The surface covered by the binder is made mostly of loops, with some adjoining strand. It belongs to an SCP domain-containing protein from a flowering plant (Magnoliopsida), and the sequence shown may be just one domain of that protein.

Target sequence: MPRTIPRTFSTRTARALVGVGPMTWDDNVAAYAQNYANQRAGDCNLIHSGGQYGENLFWGWDADYSAADAVNSWVSEAADYDYNSNTCAAGKQCGHYTQVVWRNSVRLGCTKVGCNNGGIFIICNYDPPGNFIVQTPY

The starting design is an 85-residue minibinder: MAASDRKPNPGLSAAEQAYYLRRIYELAEEAERLAEEIGDLDPEVYKYQNKFHYKYYDDNDYKEALKAAQKYIELLKKRREAKRQ

This is the structural model for those sequences.
């Protein structure tokens, strides 16, 4: 049965659904995320930091979005991901979800900042990074 | 409104897309063999793995993804040589 009901999940919950262990919060990864989010607070532009960590970005407008909202948005991509072929449905993106459930990513750090334009910028960084092309996440 | 960092590429001709995808898959397979041989990768190698991934999956910019893959392989080969010494 395909998944038909995306739910709001923590990172731990999404990983448990596919049989991978939880991540551990890492203060150094979180400090990296905070420092970069502060650089983006002027505009909330979804620009990756270019560093060594895996990275999921989220932007929202006209609501006080939470980290759970960002994770839910990323995990909702599971509905478009086909594990057996390691492919994403045509015209869709699945790389946020595959990073969330990436077995070998074991350290997590996230932050949220408000932006000058009124938006909310949320970032999570993952160490080691996932999403190696040709590899399945778990 | 909420959004993630994903944007579809406006598109390449079918021939251009086939060329870039073929080259990208060839380089991704080579990169995986190199990475498995090396075992432990360093932060600079990780940066270019990330760039290759983002250009390919997030930006659908296959031309830039190919450039990133070429640099990623270059760095993998340098890491392999350093470990052999």
């Amino acid at each position: 049965m395909p998944r038909t009901i995306p739910r709001t999940f923590s990172t731990r919950t999404a990983r448990a659904l596919v049989g991978v262990g939880p991540m551990t919060w890492d203060d150094n990864v979180a400090a990296y995320a905070q420092n970069y989010a502060n650089q983006r607070a002027g505009d909330c532009n979804l620009i990756h930091s270019g560093g060594q960590y895996g990275e999921n970005l989220f932007w929202g407008w006209d609501a006080d979005y939470s980290a759970a909202d960002a994770v839910n948005s990323w995990v909702s991509e599971a509905a478009d991901y086909d594990y057996n072929s390691n492919t994403c449905a045509a015209g869709k993106q699945c790389g946020h979800y595959t990073q969330v459930v990436w077995r070998n990513s074991v350290r997590l750090g996230c932050t949220k900042v408000g932006c000058n334009n009124g938006g909310i910028f949320i970032i999570c960084n993952y160490d080691p990074p996932g999403n190696f092309i040709v590899q399945t996440p778990y | 409104m909420a959004a993630s960092d994903r944007k579809p590429n406006p598109g390449l001709s079918a021939a251009e897309q086939a060329y870039y995808l073929r080259r990208i898959y060839e380089l991704a397979e080579e990169a995986e063999r190199l990475a498995e041989e090396i075992g432990d990768l360093d932060p600079e190698v990780y940066k270019y793995q990330n760039k290759f991934h983002y250009k390919y999956y997030d930006d659908n910019d296959y031309k830039e993804a190919l450039k990133a893959a070429q640099k990623y392989i270059e760095l993998l080969k340098k890491r392999r040589e350093a470990k052999r010494q």

On the target, one loop presents His48, Gly51, Gln52 and Tyr53, and another runs from Pro128 to Gln135. The binder meets them mainly with its second helix, helped by its first helix and N-terminal tail. All structures here are predicted, and each effect comes from a computed assessment of the interface rather than a measurement. Every step makes replacements in the binder and compares the result with the baseline, the best design so far.

Step 1 combines S4Q, N50T and Y56E. Ser4 grazes the target, Asn50 hydrogen-bonds to the backbone of target Gly51 and Tyr53, and Tyr56 rests on target Ile133. Computed binding goes down, and the variant is dropped. The model cannot place it reliably. Threonine may be too short to make asparagine's bonds, and glutamate is a poor partner for isoleucine, but the effects cannot be separated.

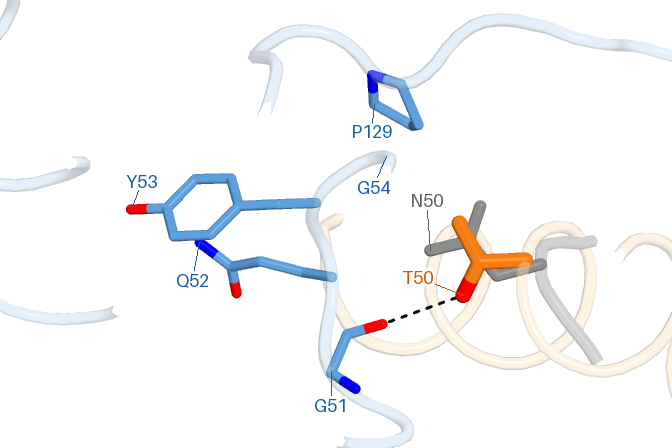
N50T beside target Gly51, Gln52 and Tyr53, with the old side chain gray, the new one orange and target residues blue. Each close-up shows one of several predicted models, with close polar atoms joined by dashes; the discussion ignores those that don't recur across predictions.

Step 2 pairs F52R with Y72D. Phe52 lies against target Ile133, while Tyr72, in the third helix, only brushes target Phe132. The pair sends computed binding down and is discarded. No dependable complex emerges. Both replacements put a charge where an aromatic ring was, which could spoil hydrophobic contact with the target or the binder's own packing.

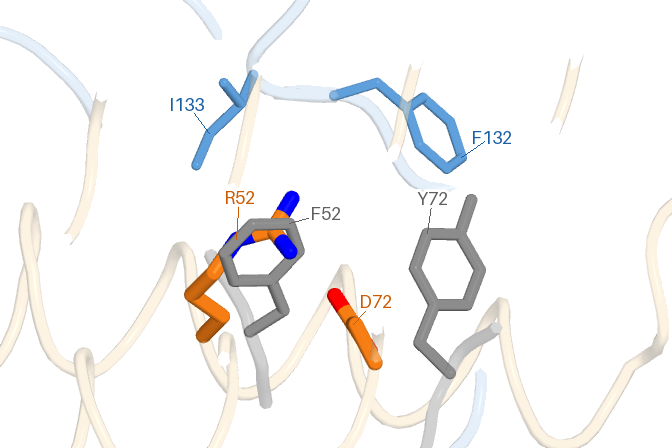
F52R and Y72D with target Phe132 and Ile133.

Step 3 is Y54Q. Tyr54 leans on target His48 and hydrogen-bonds to the backbone of target Glu55. Computed binding goes down, so tyrosine stays. The variant's position on the target is uncertain. Glutamine can still form hydrogen bonds, so the likelier loss is the broad ring against the histidine.

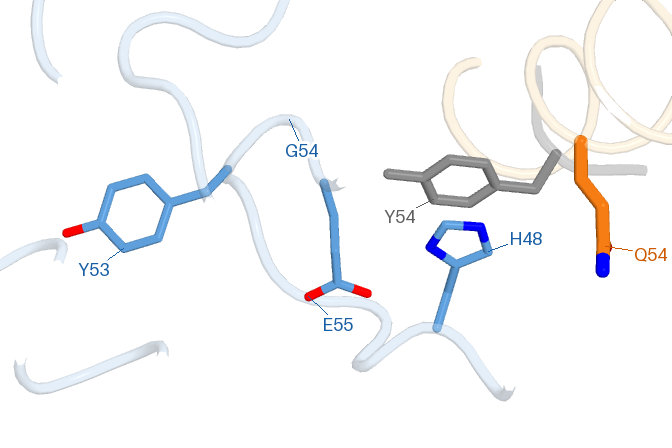
Y54Q near target His48 and Glu55.

Step 4, A14P, changes a first-helix alanine that has no consistent contact with the target. Computed binding holds about level, and the baseline is unchanged. Proline makes no lasting contact either, although binder Tyr57 loses its packing on target Ile133. The position is probably too remote to matter much.

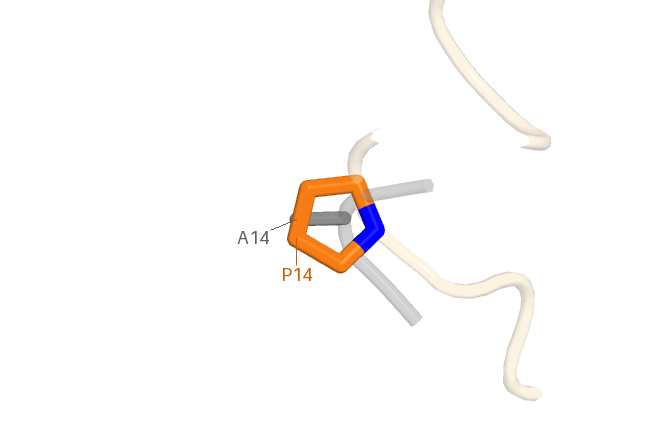
A14P, with no target residue close enough to draw.

Step 5 is E32L, also in the first helix, where Glu32 sits against target Val134. Computed binding goes up sharply, and this design becomes the baseline. Leu32 packs against both Val134 and Gln135 of the target. Elsewhere, binder Tyr46 reaches target Pro128, and binder Tyr54 gives up its hydrogen bond. The likely explanation is that valine offers a carboxylate nothing to make up for lost water, whereas leucine benefits from burial beside it.

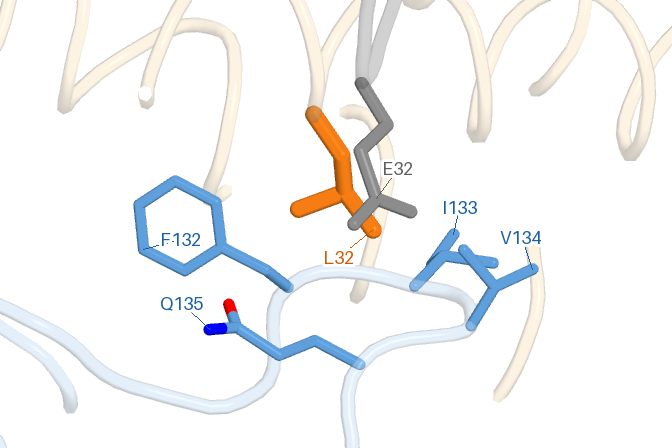
E32L alongside target Phe132, Ile133, Val134 and Gln135.

Step 6 makes L32E and H53N. Leu32 has the contacts just described, and His53 packs on target Asn131 and hydrogen-bonds to its backbone. Computed binding goes down steeply, and neither replacement is kept. The model no longer settles on a binding mode. Restoring glutamate undoes the previous gain, but the starting design has a defined interface with that same glutamate. This implicates Asn53 too, perhaps because it is too small to cover what histidine does.

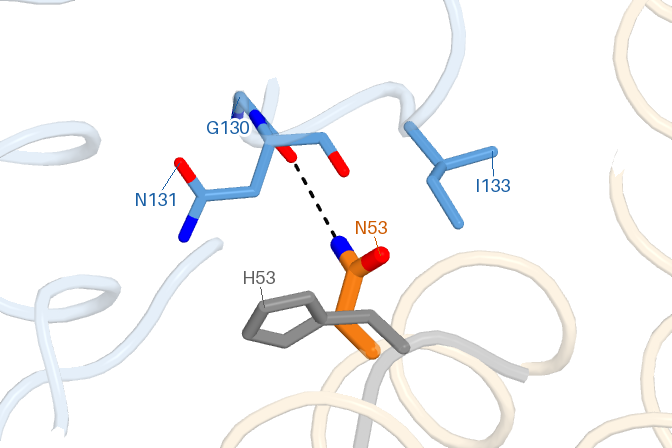
H53N near target Gly130, Asn131 and Ile133.

In step 7 the replacement is Q49H. Gln49 hydrogen-bonds to the backbone of target Gly130 and Asn131 and lies against target Phe132. There is little change in computed binding, so the baseline keeps glutamine. His49 retains the Gly130 bond and the Phe132 contact and adds packing on target Pro129, but neither it nor binder His53 now bonds to Asn131. Extra packing seems to offset the lost hydrogen bonding.

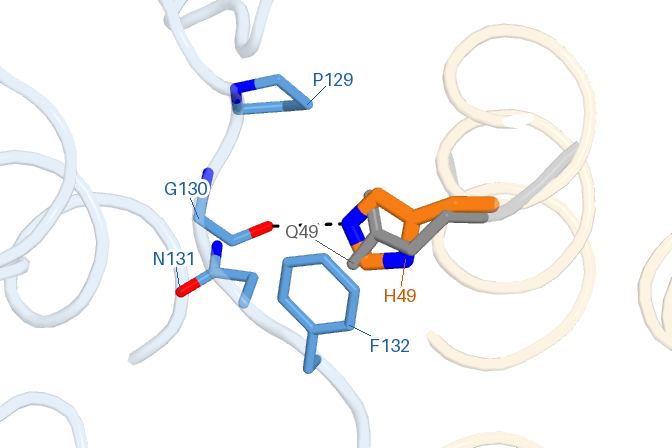
Q49H with target Pro129, Gly130, Asn131 and Phe132.

Step 8 joins D5L and L41F. In the current baseline, Asp5 of the tail has no stable target contact, and Leu41, in a loop, touches target Phe132. Computed binding goes down by a wide margin, and both are rejected. Neither new side chain holds a contact with the target. Phenylalanine may fit poorly in leucine's place, and Leu5 adds hydrophobic surface without a partner, but the contacts do not fully explain so large a drop.

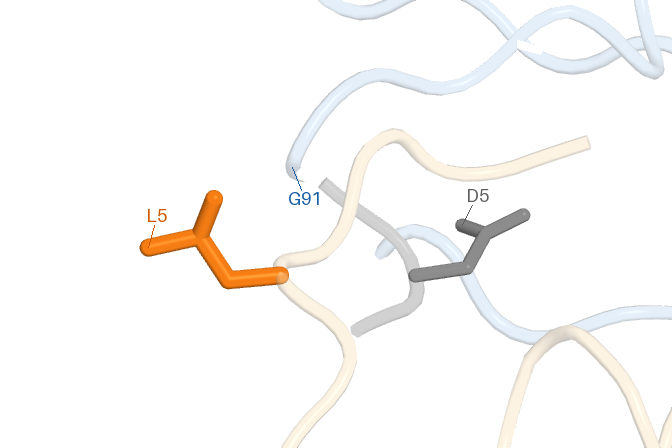
D5L near target Gly91, with the old binder laid onto the new pose.

Step 9 brings together D5F, L41F and Y46H. Asp5 and Leu41 start as before, and Tyr46 nestles against target Gln52, Pro128 and Pro129. Down goes computed binding, again by a lot, and the baseline stands. No reliable placement is found. A smaller, more polar ring may cover the prolines less well, although the changes at 5 and 41 could account for the fall by themselves.

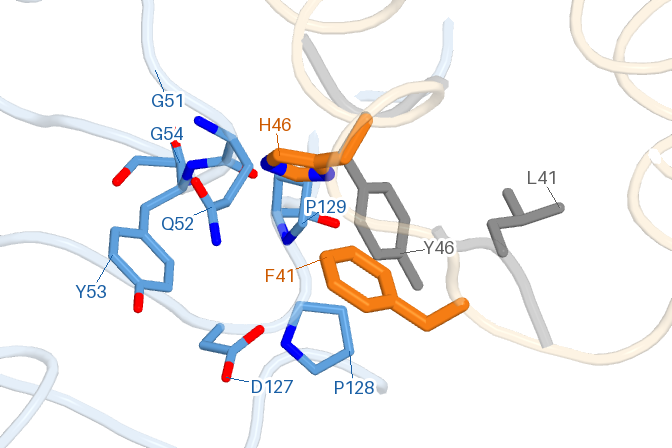
Y46H and L41F near target Gln52, Pro128 and Pro129, with the variant laid onto the earlier design's pose.

Step 10 applies Y54Q to the Leu32 baseline, where Tyr54 packs on target His48 without the Glu55 hydrogen bond. Computed binding goes down heavily, and tyrosine is retained. Again the complex is poorly defined. With no such bond to lose this time, the result strengthens the inference that the ring itself matters.

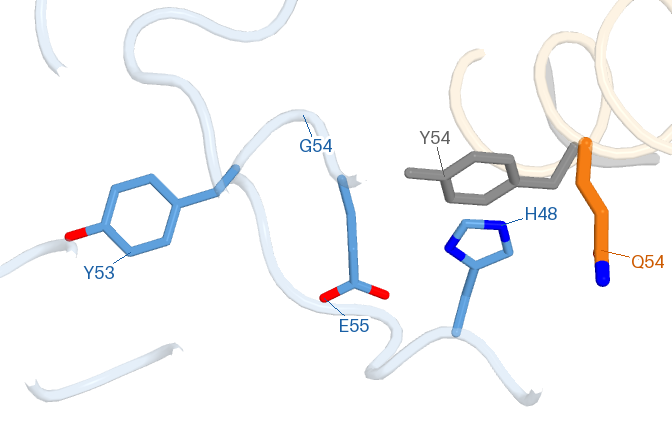
Y54Q with target His48, Tyr53, Gly54 and Glu55.

Step 11 couples Y25K with Q49H. Tyr25 skims target Val134, and Gln49 still engages target Gly130, Asn131 and Phe132. Computed binding goes up, and both replacements enter the baseline. His49 repeats its contacts from step 7, Lys25 has no regular partner, and binder Glu29 now packs on Val134. Since Q49H alone is neutral, the gain appears to need Y25K, by itself or in combination. Removing the bulky ring may let the first helix settle against the valine.

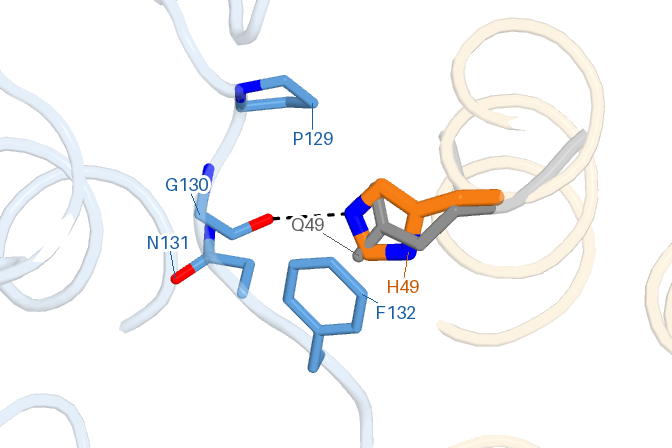
Q49H beside target Pro129, Gly130, Asn131 and Phe132.

Step 12 consists of Y46F, Y56K and D58M. Tyr46 contacts target Gln52, Pro128 and Pro129, Tyr56 contacts target Ile133, and Asp58 hydrogen-bonds to target His48. Together they take computed binding down and are set aside. Phe46 exchanges Pro128 for target Phe132, Lys56 hardly reaches Ile133, and Met58 lies on target Gly95 and His96 instead of bonding to His48. Binder Glu29 also leaves target Val134. Any of these losses could contribute, and new hydrogen bonds from binder Asp5 and Tyr54 evidently do not compensate.

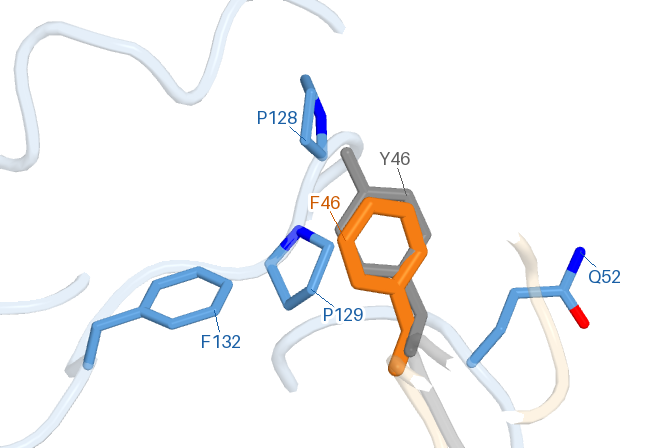
Y46F with target Gln52, Pro128, Pro129 and Phe132.

Step 13 is A35L, at a first-helix alanine just within reach of target Phe132. Computed binding stays roughly where it was, and the replacement is not adopted. Leu35 does pack on Phe132, but binder Leu41 stops doing so. One leucine seems simply to take over from another, and a few added contacts elsewhere bring no clear benefit.

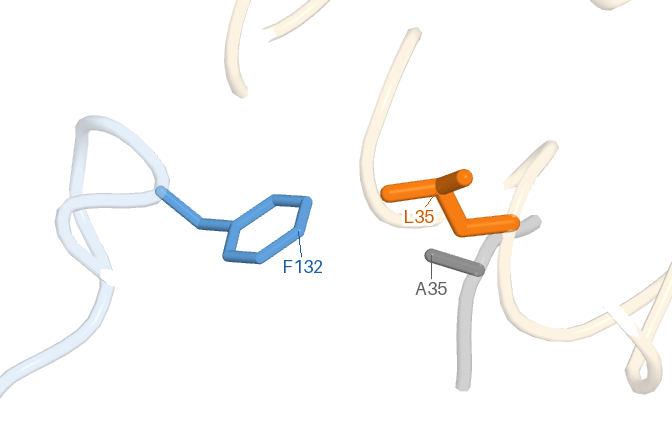
A35L next to target Phe132.

Step 14 combines S4Q, Y46I and H49M. Ser4 lightly touches target Leu46, Gln93 and His96. Tyr46 rests on target Gln52 and the two prolines, while His49 packs on target Pro129 and Phe132 and bonds to the Gly130 backbone. The result is a large move down in computed binding, so none is carried forward. The model finds no trustworthy arrangement. Both rings facing Pro129 are gone, and methionine cannot donate histidine's hydrogen bond. These are plausible causes, though neither is tested alone.

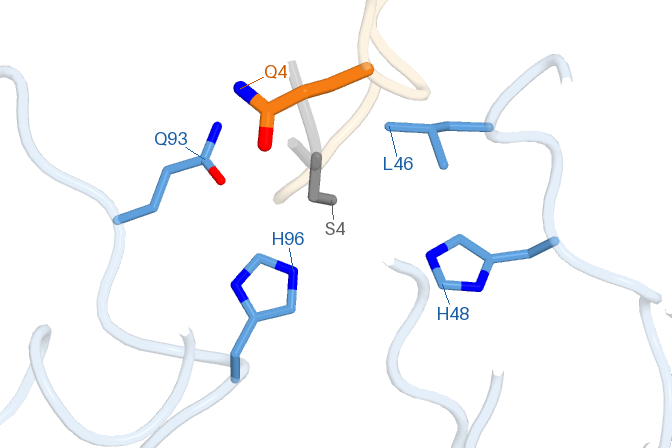
S4Q near target Leu46, His48, Gln93 and His96, with the variant laid onto the earlier design's pose.

Step 15 makes E29K, Y56V and N60M. Glu29 lies on target Val134, Tyr56 lies on target Ile133, and Asn60 has no persistent contact. Computed binding goes up, and all three join the baseline. Lys29 and Val56 keep their predecessors' partners, while Met60 grazes target Lys92 and Gln93. Binder Lys25, Tyr46 and His53 gain packing on target Val134, Phe132 and Ile133, respectively. The compact valine and the long hydrocarbon stem of lysine may allow a snugger fit along this loop, but the credit belongs to the set.

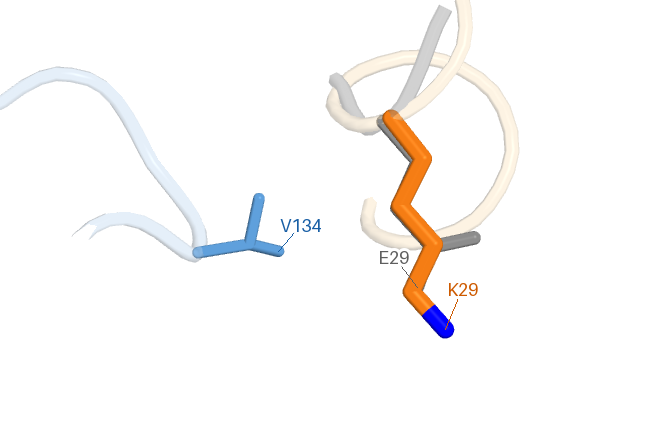
E29K beside target Val134.

Step 16 is V56F, replacing the valine that packs on target Ile133. Computed binding goes down a long way, so valine remains. Phe56 still touches Ile133, but binder Lys25 and Ala28 lose target Val134, and binder Leu32 loses target Phe132. New contacts from binder Arg6, Asn50 and Tyr54 do not make up the difference. The larger ring may tilt the first helix away from the loop. Earlier baselines accommodate tyrosine here, so the cost of a ring may depend on its surroundings.

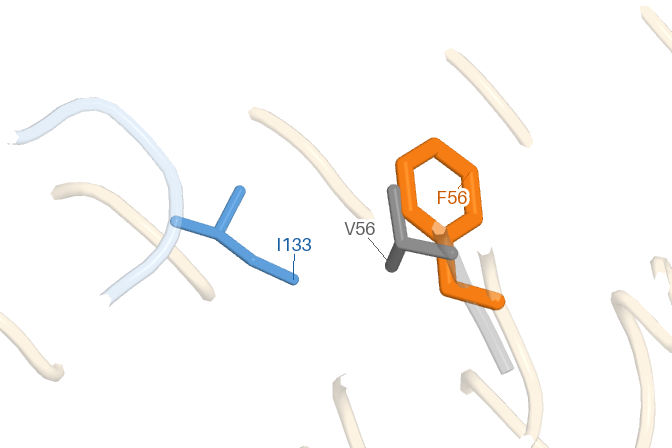
V56F against target Ile133.

Step 17 is D58H. Asp58 hydrogen-bonds to target His48 and, through its backbone, to target Gln93. With histidine, computed binding goes down, and aspartate is kept. His58 makes only glancing contact with either residue, and binder Lys25, Leu32 and Tyr46 each lose a contact with target Val134 or Phe132. A short carboxylate probably accepts the bond from His48 more readily than a bulkier ring does, consistent with methionine also losing that bond in step 12.

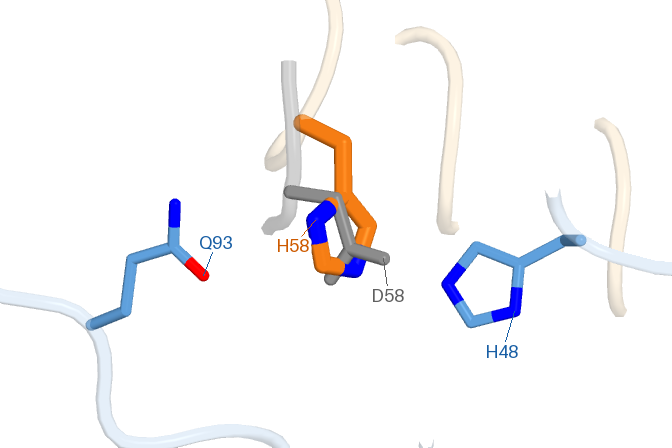
D58H with target His48 and Gln93.

The best design overall is the baseline from step 15, carrying Y25K, E29K, E32L, Q49H, Y56V and N60M. Its computed binding is far above that of the starting design, and its interface is predicted with confidence.

Final sequence: MAASDRKPNPGLSAAEQAYYLRRIKELAKEALRLAEEIGDLDPEVYKYHNKFHYKVYDDMDYKEALKAAQKYIELLKKRREAKRQ

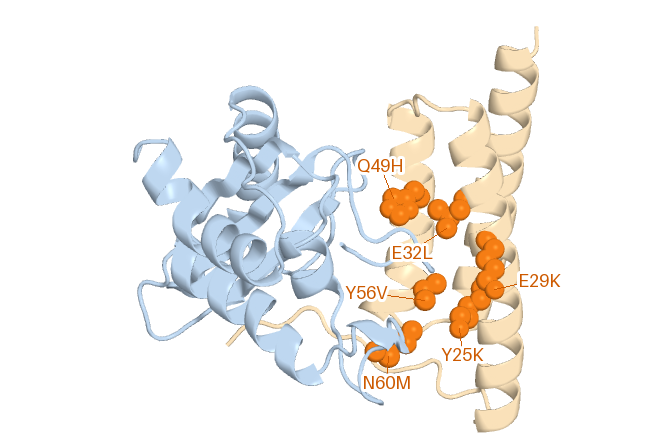
The whole final complex, with the target pale blue, the binder pale orange and side chains that differ from the start as orange spheres.

The predictions favor close, nonpolar cover for the target's Phe132, Ile133 and Val134. Leucine at binder position 32 is the clearest single gain, supported by Ala28 and the lysines at 25 and 29. Binder Phe52, His53, Val56 and Tyr57 surround Ile133, with compact valine preferred to phenylalanine at 56. Target Gln52 and the prolines are covered by binder Tyr46, and either histidine or glutamine at 49 can bond to the nearby backbone. Binder Asn50 bonds to the backbone of target Gly51 and Tyr53, while target His48 is best served by the ring of Tyr54 and the carboxylate of Asp58.

The predictions argue against glutamate at 32, glutamine at 54 and histidine at 58. Charges at 52 or 56, phenylalanine at 41 and replacements of Tyr46 or Asn50 also look unfavorable, though that evidence comes only from combined changes.